A tryptophan exposed on a β-strand marks the binding site on this target, a single-stranded DNA-binding protein from Pseudonocardiaceae.

Target sequence: MAIGETTVTVVGNISSEVFMKDTHSGSVAGFWLRSNERRYDKESGEWCNGRSLAVRVSCWRRLAENVRDSLSKGDPVVVSGRLYTTEFVTDGQSRTVTELEAQAVGPNLSWCTSGVQRNPRGRNRPDPGHGVGETAEPAMATASAA

The starting design is a helical minibinder of 73 residues: SREAEIMRQIERVVDEIERLINDGDYSPATKAEIARLARELEALIREVGPDNDKADFFNYYITSIVRGYLRAQ

Predicted structure:
């Protein structure tokens, strides 16, 4: 945990394909997340687009694998994580990248339904350290529960 | 197709950059080779265009690991 980090929650849709790569540091997955403000246009009687936000999301390790296996372009999601900007110089040019390193990703059930398959828990895995209700069990996968 | 050929070249360059970084050699020669490969990747990504989501993913991934490599010296 760092001091002064910016934690945000972004509600939107996955706006790109989700790709994953296995690396020496574990799995990494990435996608674009778009949040579009909607507003009612009294004159037309229709909802239309307002302001928007697009941000690059990165996911690591088990989260990356679960996102790759569970979510796709277009899916409505909630992403919570650390938002930061990195500046670096390439070929004499200063560049700025804003990224959201996800701590949690889930389907937004205001716009969909979803089943849950819980992660297995290994006997020698470190305790996650928080009193969240976790159960590691083999799941009989159910995705499209009505 | 031309896009598929460019994507194969992108993947080859990504793999080579990753290999060089993972070797842990911080010599000036290796840094120069990584810089050369990063420029080649940028050109290939520009050629395939901004709407190729896989190329975009590789661009961000490589940017991240090259940045980490340069900081480790």
């Amino acid at each position: 945990m760092a001091i002064g980090e910016t934690t945000v929650t972004v509600v939107g849709n996955i706006s790109s394909e989700v790709f994953m790569k296995d690396t020496h540091s574990g799995s990494v997955a990435g996608f674009w997340l778009r949040s579009n403000e909607r507003r009612y246009d009294k004159e037309s009687g229709e909802w239309c687009n307002g302001r928007s936000l697009a941000v690059r999301v990165s996911c690591w390790r088990r989260l990356a694998e679960n996102v790759r296996d569970s979510l796709s372009k277009g899916d409505p999601v909630v992403v919570s994580g650390r938002l930061y900007t990195t500046e670096f110089v390439t070929d004499g040019q200063s560049r700025t990248v804003t990224e959201l390193e996800a701590q949690a990703v889930g389907p937004n059930l205001s716009w969909c339904t979803s089943g849950v398959q819980r992660n297995p828990r290994g006997r020698n895995r470190p305790d996650p350290g928080h009193g969240v209700g976790e159960t590691a069990e083999p799941a009989m996968a159910t995705a499209s529960a009505a | 197709s031309r896009e598929a050929e460019i994507m194969r070249q992108i993947e080859r360059v990504v793999d080579e950059i990753e290999r060089l970084i993972n070797d842990g050699d911080y010599s000036p020669a290796t840094k120069a080779e990584i810089a050369r490969l990063a420029r080649e990747l940028e050109a290939l990504i520009r050629e395939v265009g901004p709407d190729n989501d896989k190329a975009d993913f590789f661009n961000y991934y490589i940017t991240s690991i090259v940045r980490g490599y340069l900081r480790a010296q």

All structures and effects here come from computed models of the interface, not from measurement. Each mutant carries replacements in the binder and is compared with the parent sequence, meaning the best design up to that point.

## Ala38Leu

Ala38, in helix 2, has no consistent contact with the target. In silico, Ala38Leu should raise affinity. The leucine rests against target Phe88, which binder Thr63 leaves while gaining a hydrogen bond to target Arg95. Binder Ala35 and Glu42 also pick up target Thr90 and Gln93, respectively. The longer nonpolar side chain probably reaches a surface that alanine cannot. Leu38 joins the parent sequence.

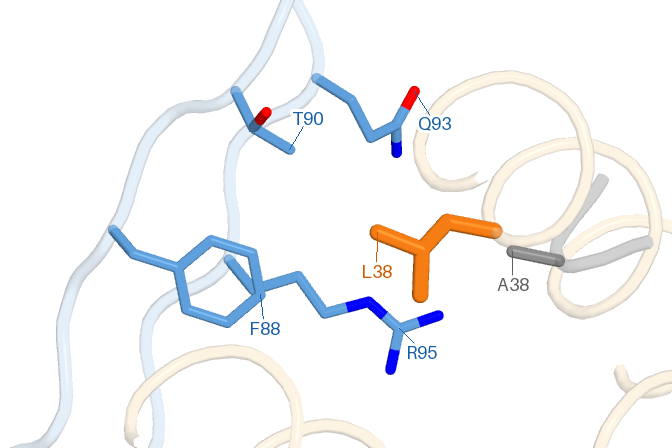
Ala38Leu, with the old side chain gray, the new one orange, and target Phe88, Thr90, Gln93 and Arg95 blue. Dashes in these pictures mark polar contacts in a single prediction; a bond that most other predictions lack is treated as absent in the text.

## Leu38Ser

Serine now replaces the leucine lying against target Phe88. Relative to the parent sequence, Leu38Ser is predicted to disfavor complex formation. Serine finds no lasting partner, and the binder's Ala35, Glu42 and Val66 lose contacts too. Like the alanine comparison, this suggests that the position benefits from nonpolar bulk. Leu38 stays.

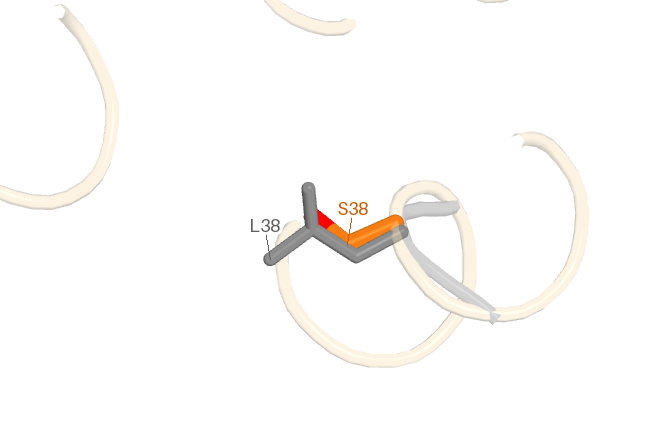
Leu38Ser, with the old binder superimposed on the new pose.

## Lys31His

Lys31, in helix 2, only grazes target Thr90. If the binder takes on Lys31His, its modelled engagement will likely be impaired. Histidine makes no stable contact, and binder Ala35, Leu38 and Glu42 lose their hold on target Thr90, Phe88 and Gln93. A peripheral residue may therefore influence how the whole helix sits. Lys31 is kept.

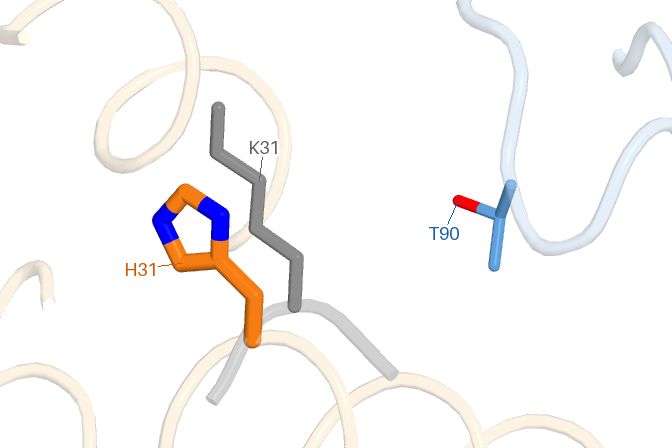
Lys31His beside target Thr90.

## Arg67Lys

Arg67, in helix 3, lies against target Thr86 and Phe88. The Arg67Lys mutant's predicted affinity is seemingly lower than the parent's. Lysine keeps both partners and adds a hydrogen bond to Thr86, but binder Leu38 leaves target Phe88 and binder Glu42 loses target Gln93. Since the charge is unchanged, arginine's length or flat end may be what matters. Arg67 remains.

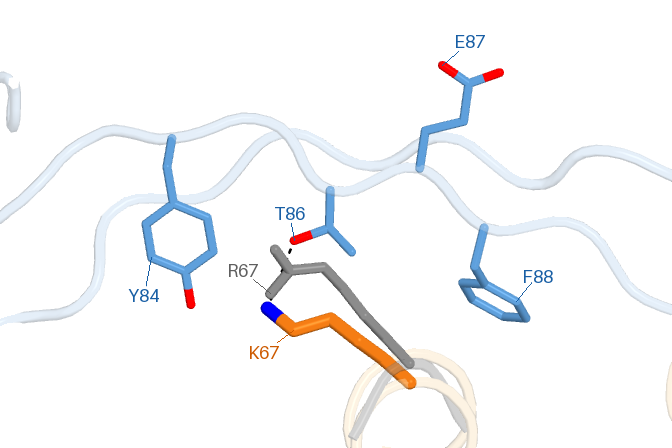
Arg67Lys with target Tyr84, Thr86, Glu87 and Phe88.

## Val66Arg

Val66, in helix 3, also touches target Phe88. In silico, Val66Arg should lower affinity sharply. The complex cannot be modelled reliably, so the new contacts are unknown. A long, charged side chain plausibly fits poorly where a compact nonpolar one meets the ring. The parent keeps Val66.

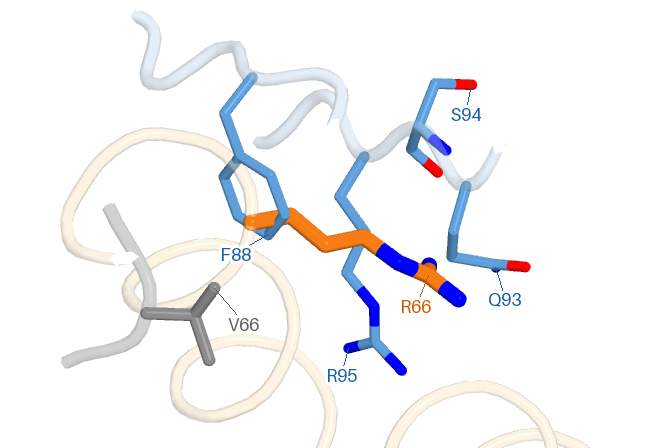
Val66Arg overlaid on the parent's pose, near target Phe88, Gln93 and Arg95.

## Tyr61Ala + Ile62Glu

In helix 3, Tyr61 covers target Lys21, Thr23 and Val28, whereas Ile62 has no regular target partner. Relative to the parent sequence, Tyr61Ala + Ile62Glu is predicted to strongly disfavor complex formation. No dependable binding arrangement emerges. Losing the ring could remove important packing, and glutamate could disturb the binder's own fold, but the two effects cannot be separated. Neither replacement is kept.

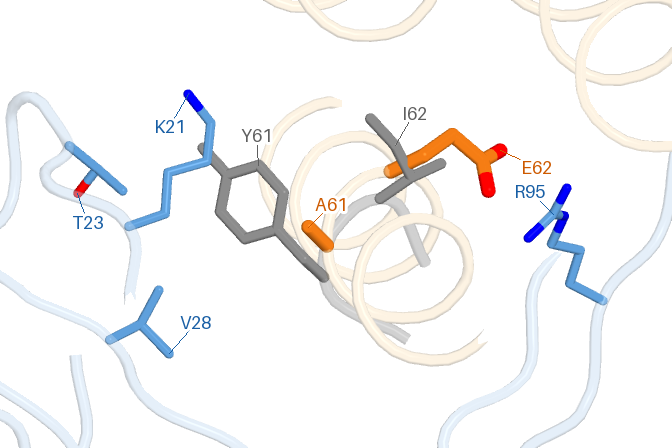
Tyr61Ala + Ile62Glu overlaid on the parent's pose, with target Lys21, Thr23, Val28 and Arg95.

## Ala35Tyr + Tyr61Gly

Ala35, in helix 2, touches target Thr90 and Asp91, while Tyr61 sits on target Lys21, Thr23 and Val28. If the binder takes on Ala35Tyr + Tyr61Gly, its engagement is expected to be severely impaired. Its placement is again uncertain. Glycine removes the ring and tends to weaken helices, though crowding at position 35 could also contribute. The parent is unchanged.

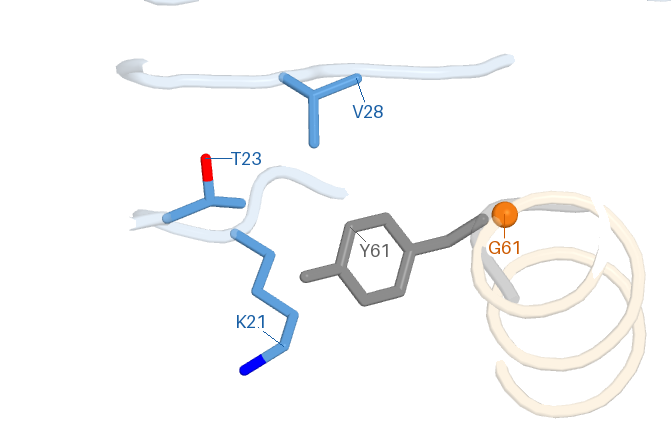
Tyr61Gly overlaid on the parent's pose, with target Lys21, Thr23 and Val28.

## Phe58Tyr + Tyr60Met

In helix 3, Phe58 brushes target Lys21, and Tyr60 contacts target Trp32, Arg56, Val97 and Glu99. The Phe58Tyr + Tyr60Met mutant's computed affinity appears higher than the parent's. Tyr58 stays at the margin, while Met60 exchanges target Trp32 for Ser58 and keeps the other partners. Binder Asp56 now leans on target Trp32, binder Tyr61 reaches target Trp60, and binder Asp15 pairs with target Lys21. Flexible methionine may let the helix settle better on the strands, although neither replacement is tested alone. Both enter the parent sequence.

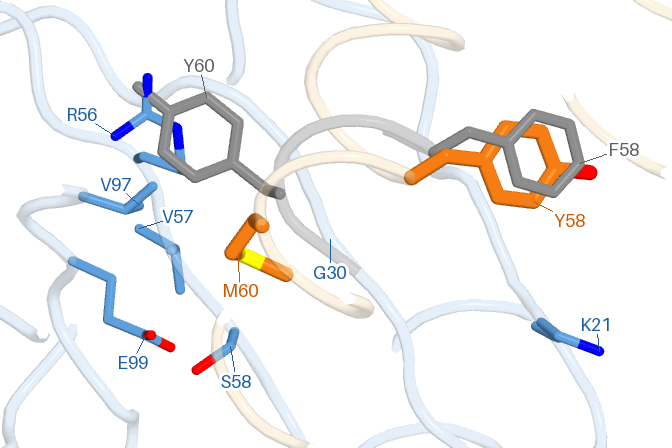
Phe58Tyr + Tyr60Met with target Lys21, Arg56, Ser58, Val97 and Glu99.

## Glu18Phe

Glu18, in helix 1, forms a salt bridge with target Lys21. In silico, Glu18Phe should greatly reduce affinity. The ring lies on target Lys21 and Thr23, but the binder moves, breaking its Arg39 salt bridge to target Asp91 and its Asp56 hydrogen bond to target Trp32. Added packing apparently cannot substitute for the charge pair. Glu18 stays.

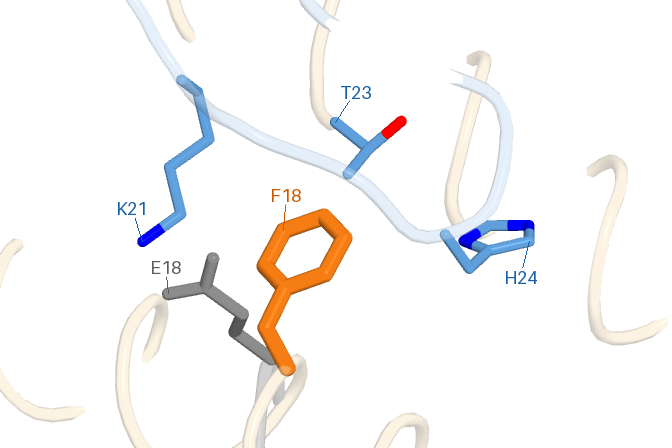
Glu18Phe near target Lys21, Thr23 and His24, with the old binder superimposed on the new pose.

## Asn59Arg

Asn59, in helix 3, hydrogen-bonds to target Arg95. Relative to the parent sequence, Asn59Arg seems in the model to disfavor complex formation markedly. The new arginine lands near target Arg56, the binder shifts, and its Thr63 loses the hydrogen bond to target Arg95. Repulsion between positive charges is a likely cause. Asn59 is retained.

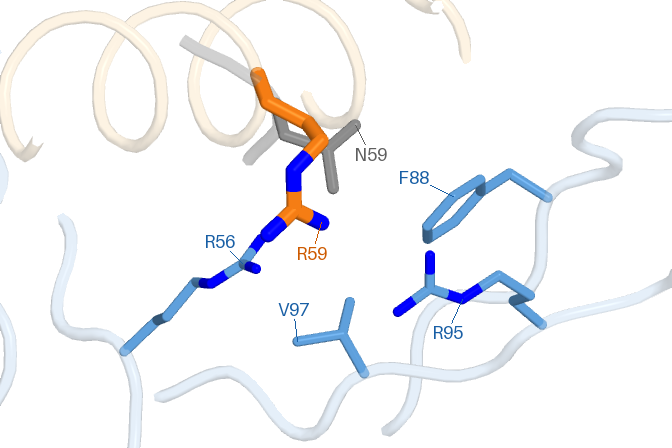
Asn59Arg with target Arg56, Phe88, Arg95 and Val97.

## Thr63Asn

Thr63, in helix 3, nestles among target Thr86, Arg95 and Val97 and hydrogen-bonds to that arginine. With Thr63Asn, the binder's predicted engagement will likely be heavily impaired. Asparagine touches target Phe88 instead, and binder Asn59 loses its bond to target Arg95. Threonine's pairing of a methyl and a hydroxyl probably suits this spot better than an amide does. Thr63 remains.

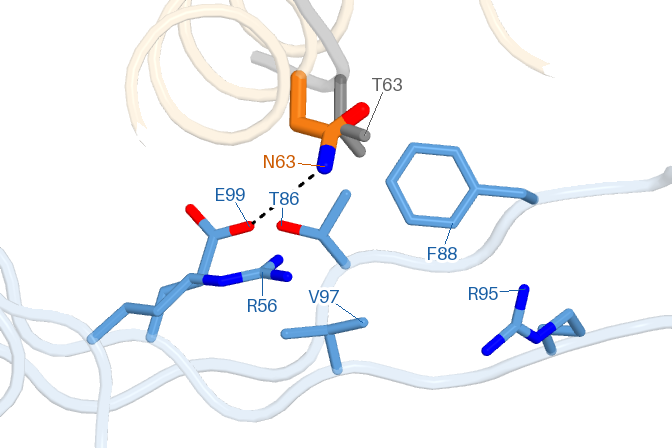
Thr63Asn with target Thr86, Phe88, Arg95 and Val97.

## Tyr61Val + Thr63Gln

Binder Tyr61 now spans target Lys21, Thr23, Val28 and Trp60, and binder Thr63 meets target Thr86, Arg95 and Val97. Seemingly, the Tyr61Val + Thr63Gln mutant has lower predicted affinity than the parent. Valine retains only target Val28, glutamine turns to target Phe88, and the binder repositions. New helix 1 contacts with target Thr23 and His24 may explain why the penalty is milder than for Thr63Asn, but each replacement's share is unknown. Neither is carried forward.

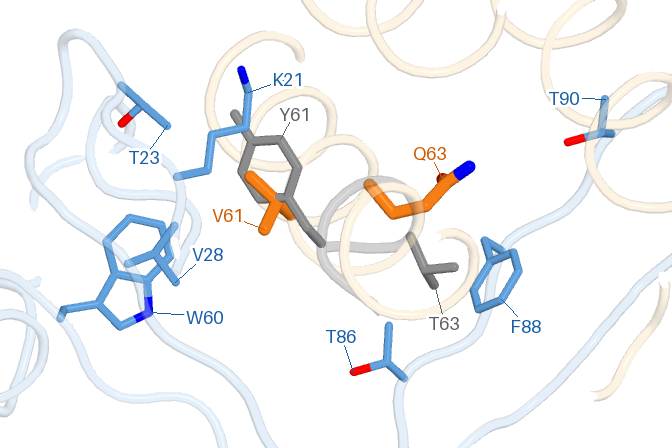
Tyr61Val + Thr63Gln with target Lys21, Thr23, Val28, Trp60, Thr86 and Phe88.

## Thr63Ser

This replacement removes just a methyl from the threonine held by target Thr86, Arg95 and Val97. In silico, Thr63Ser should lower affinity substantially. Serine keeps no persistent contact, and binder Arg67 comes away from target Phe88. The methyl probably both fills space and orients the hydroxyl. The parent keeps threonine.

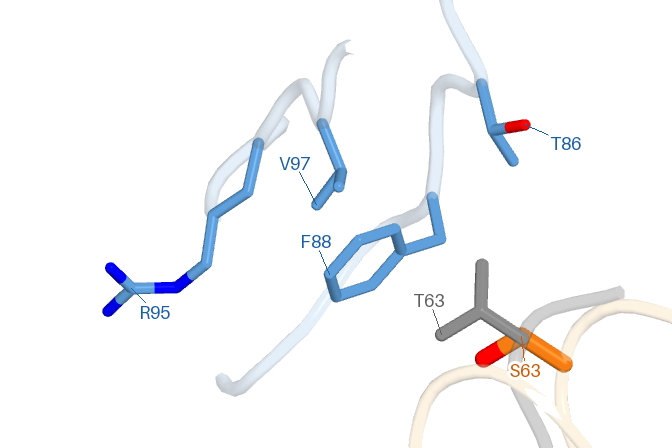
Thr63Ser with target Thr86, Phe88, Arg95 and Val97.

## Glu42Pro

Glu42, in helix 2, lies along target Arg95 and forms a salt bridge with it. Relative to the parent sequence, Glu42Pro is expected to strongly disfavor complex formation. Proline does not engage the target, the binder shifts, and its Thr63 and Val66 lose packing. Both the missing charge and proline's disruption of helices could be responsible. Glu42 stays.

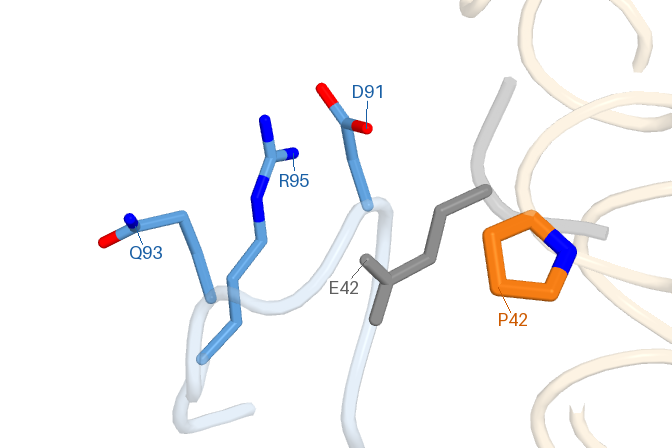
Glu42Pro with target Asp91, Gln93 and Arg95.

## Asn59Trp

Tryptophan replaces the asparagine that hydrogen-bonds to target Arg95. If the binder takes on Asn59Trp, its modelled engagement will likely be impaired. The indole rests on that arginine, while binder Thr63 loses it and target Thr86. The bulky ring may gain its contact at the threonine's expense. Asn59 is kept.

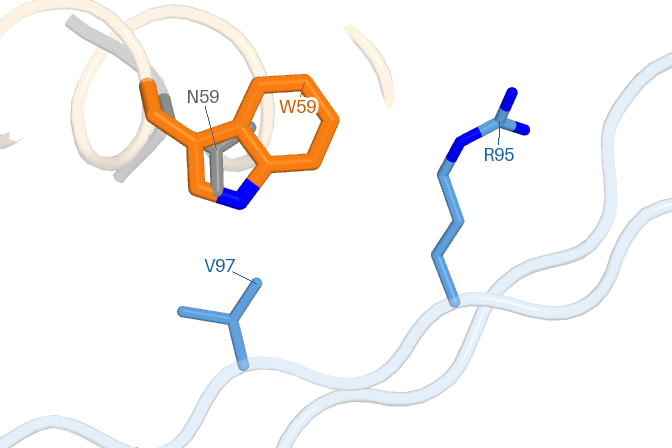
Asn59Trp with target Arg95 and Val97.

## Asp53Val

Asp53, early in helix 3, touches target Ser16 and Phe19. The Asp53Val mutant's predicted affinity appears higher than the parent's. Valine has the same partners, so the contacts alone do not explain the gain. A nonpolar side chain may simply suit the phenyl ring better than a carboxylate does. Val53 is adopted.

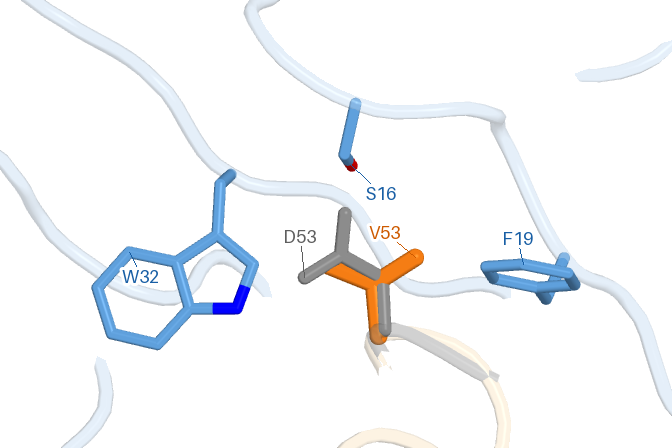
Asp53Val with target Ser16, Phe19 and Trp32.

## What the target wants

The best design overall carries Ala38Leu + Asp53Val + Phe58Tyr + Tyr60Met. Its interface is modelled with confidence, and it is predicted to bind far better than the starting design.

Final sequence: SREAEIMRQIERVVDEIERLINDGDYSPATKAEIARLLRELEALIREVGPDNVKADFYNMYITSIVRGYLRAQ

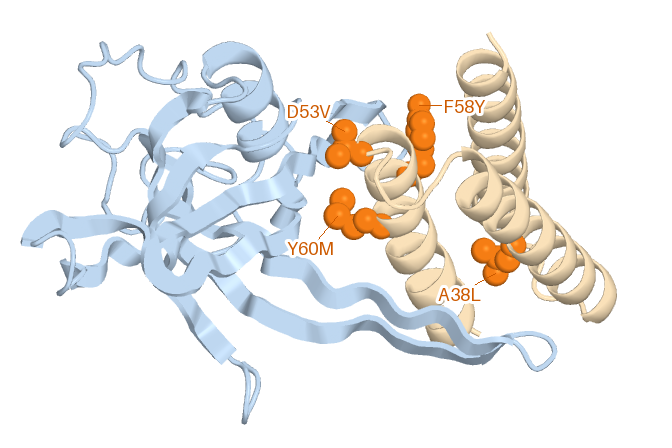
The final complex, with the target pale blue, the binder pale orange, and side chains that differ from the start as orange spheres.

The predictions favor a binder that lays helix 3 across the target's strands with largely nonpolar side chains. Binder Val53 and Phe57 cover target Phe19, and binder Tyr61 spreads from target Lys21 to Trp60. Binder Met60, favored together with Tyr58, fits against target Arg56, Ser58 and Val97. Binder Val66, Arg67 and Leu70 surround target Phe88. In helix 2, position 38 does better with leucine than with a small residue, though its final partner is target Thr90.

The favored polar contacts are specific. Acidic binder Asp15 and Glu18 pair with target Lys21, binder Asp56 with target Trp32 and Arg56, and binder Arg39 with target Asp91. Target Arg95 is best served by asparagine at binder position 59 and threonine at 63.

The predictions argue against positive charge or bulk at binder position 59, arginine at 66, phenylalanine at 18, histidine at 31 and proline at 42. Removing the ring at 61 also looks costly, although it is only tested alongside other replacements. Even conservative changes to binder Thr63 and Arg67 are expected to weaken binding.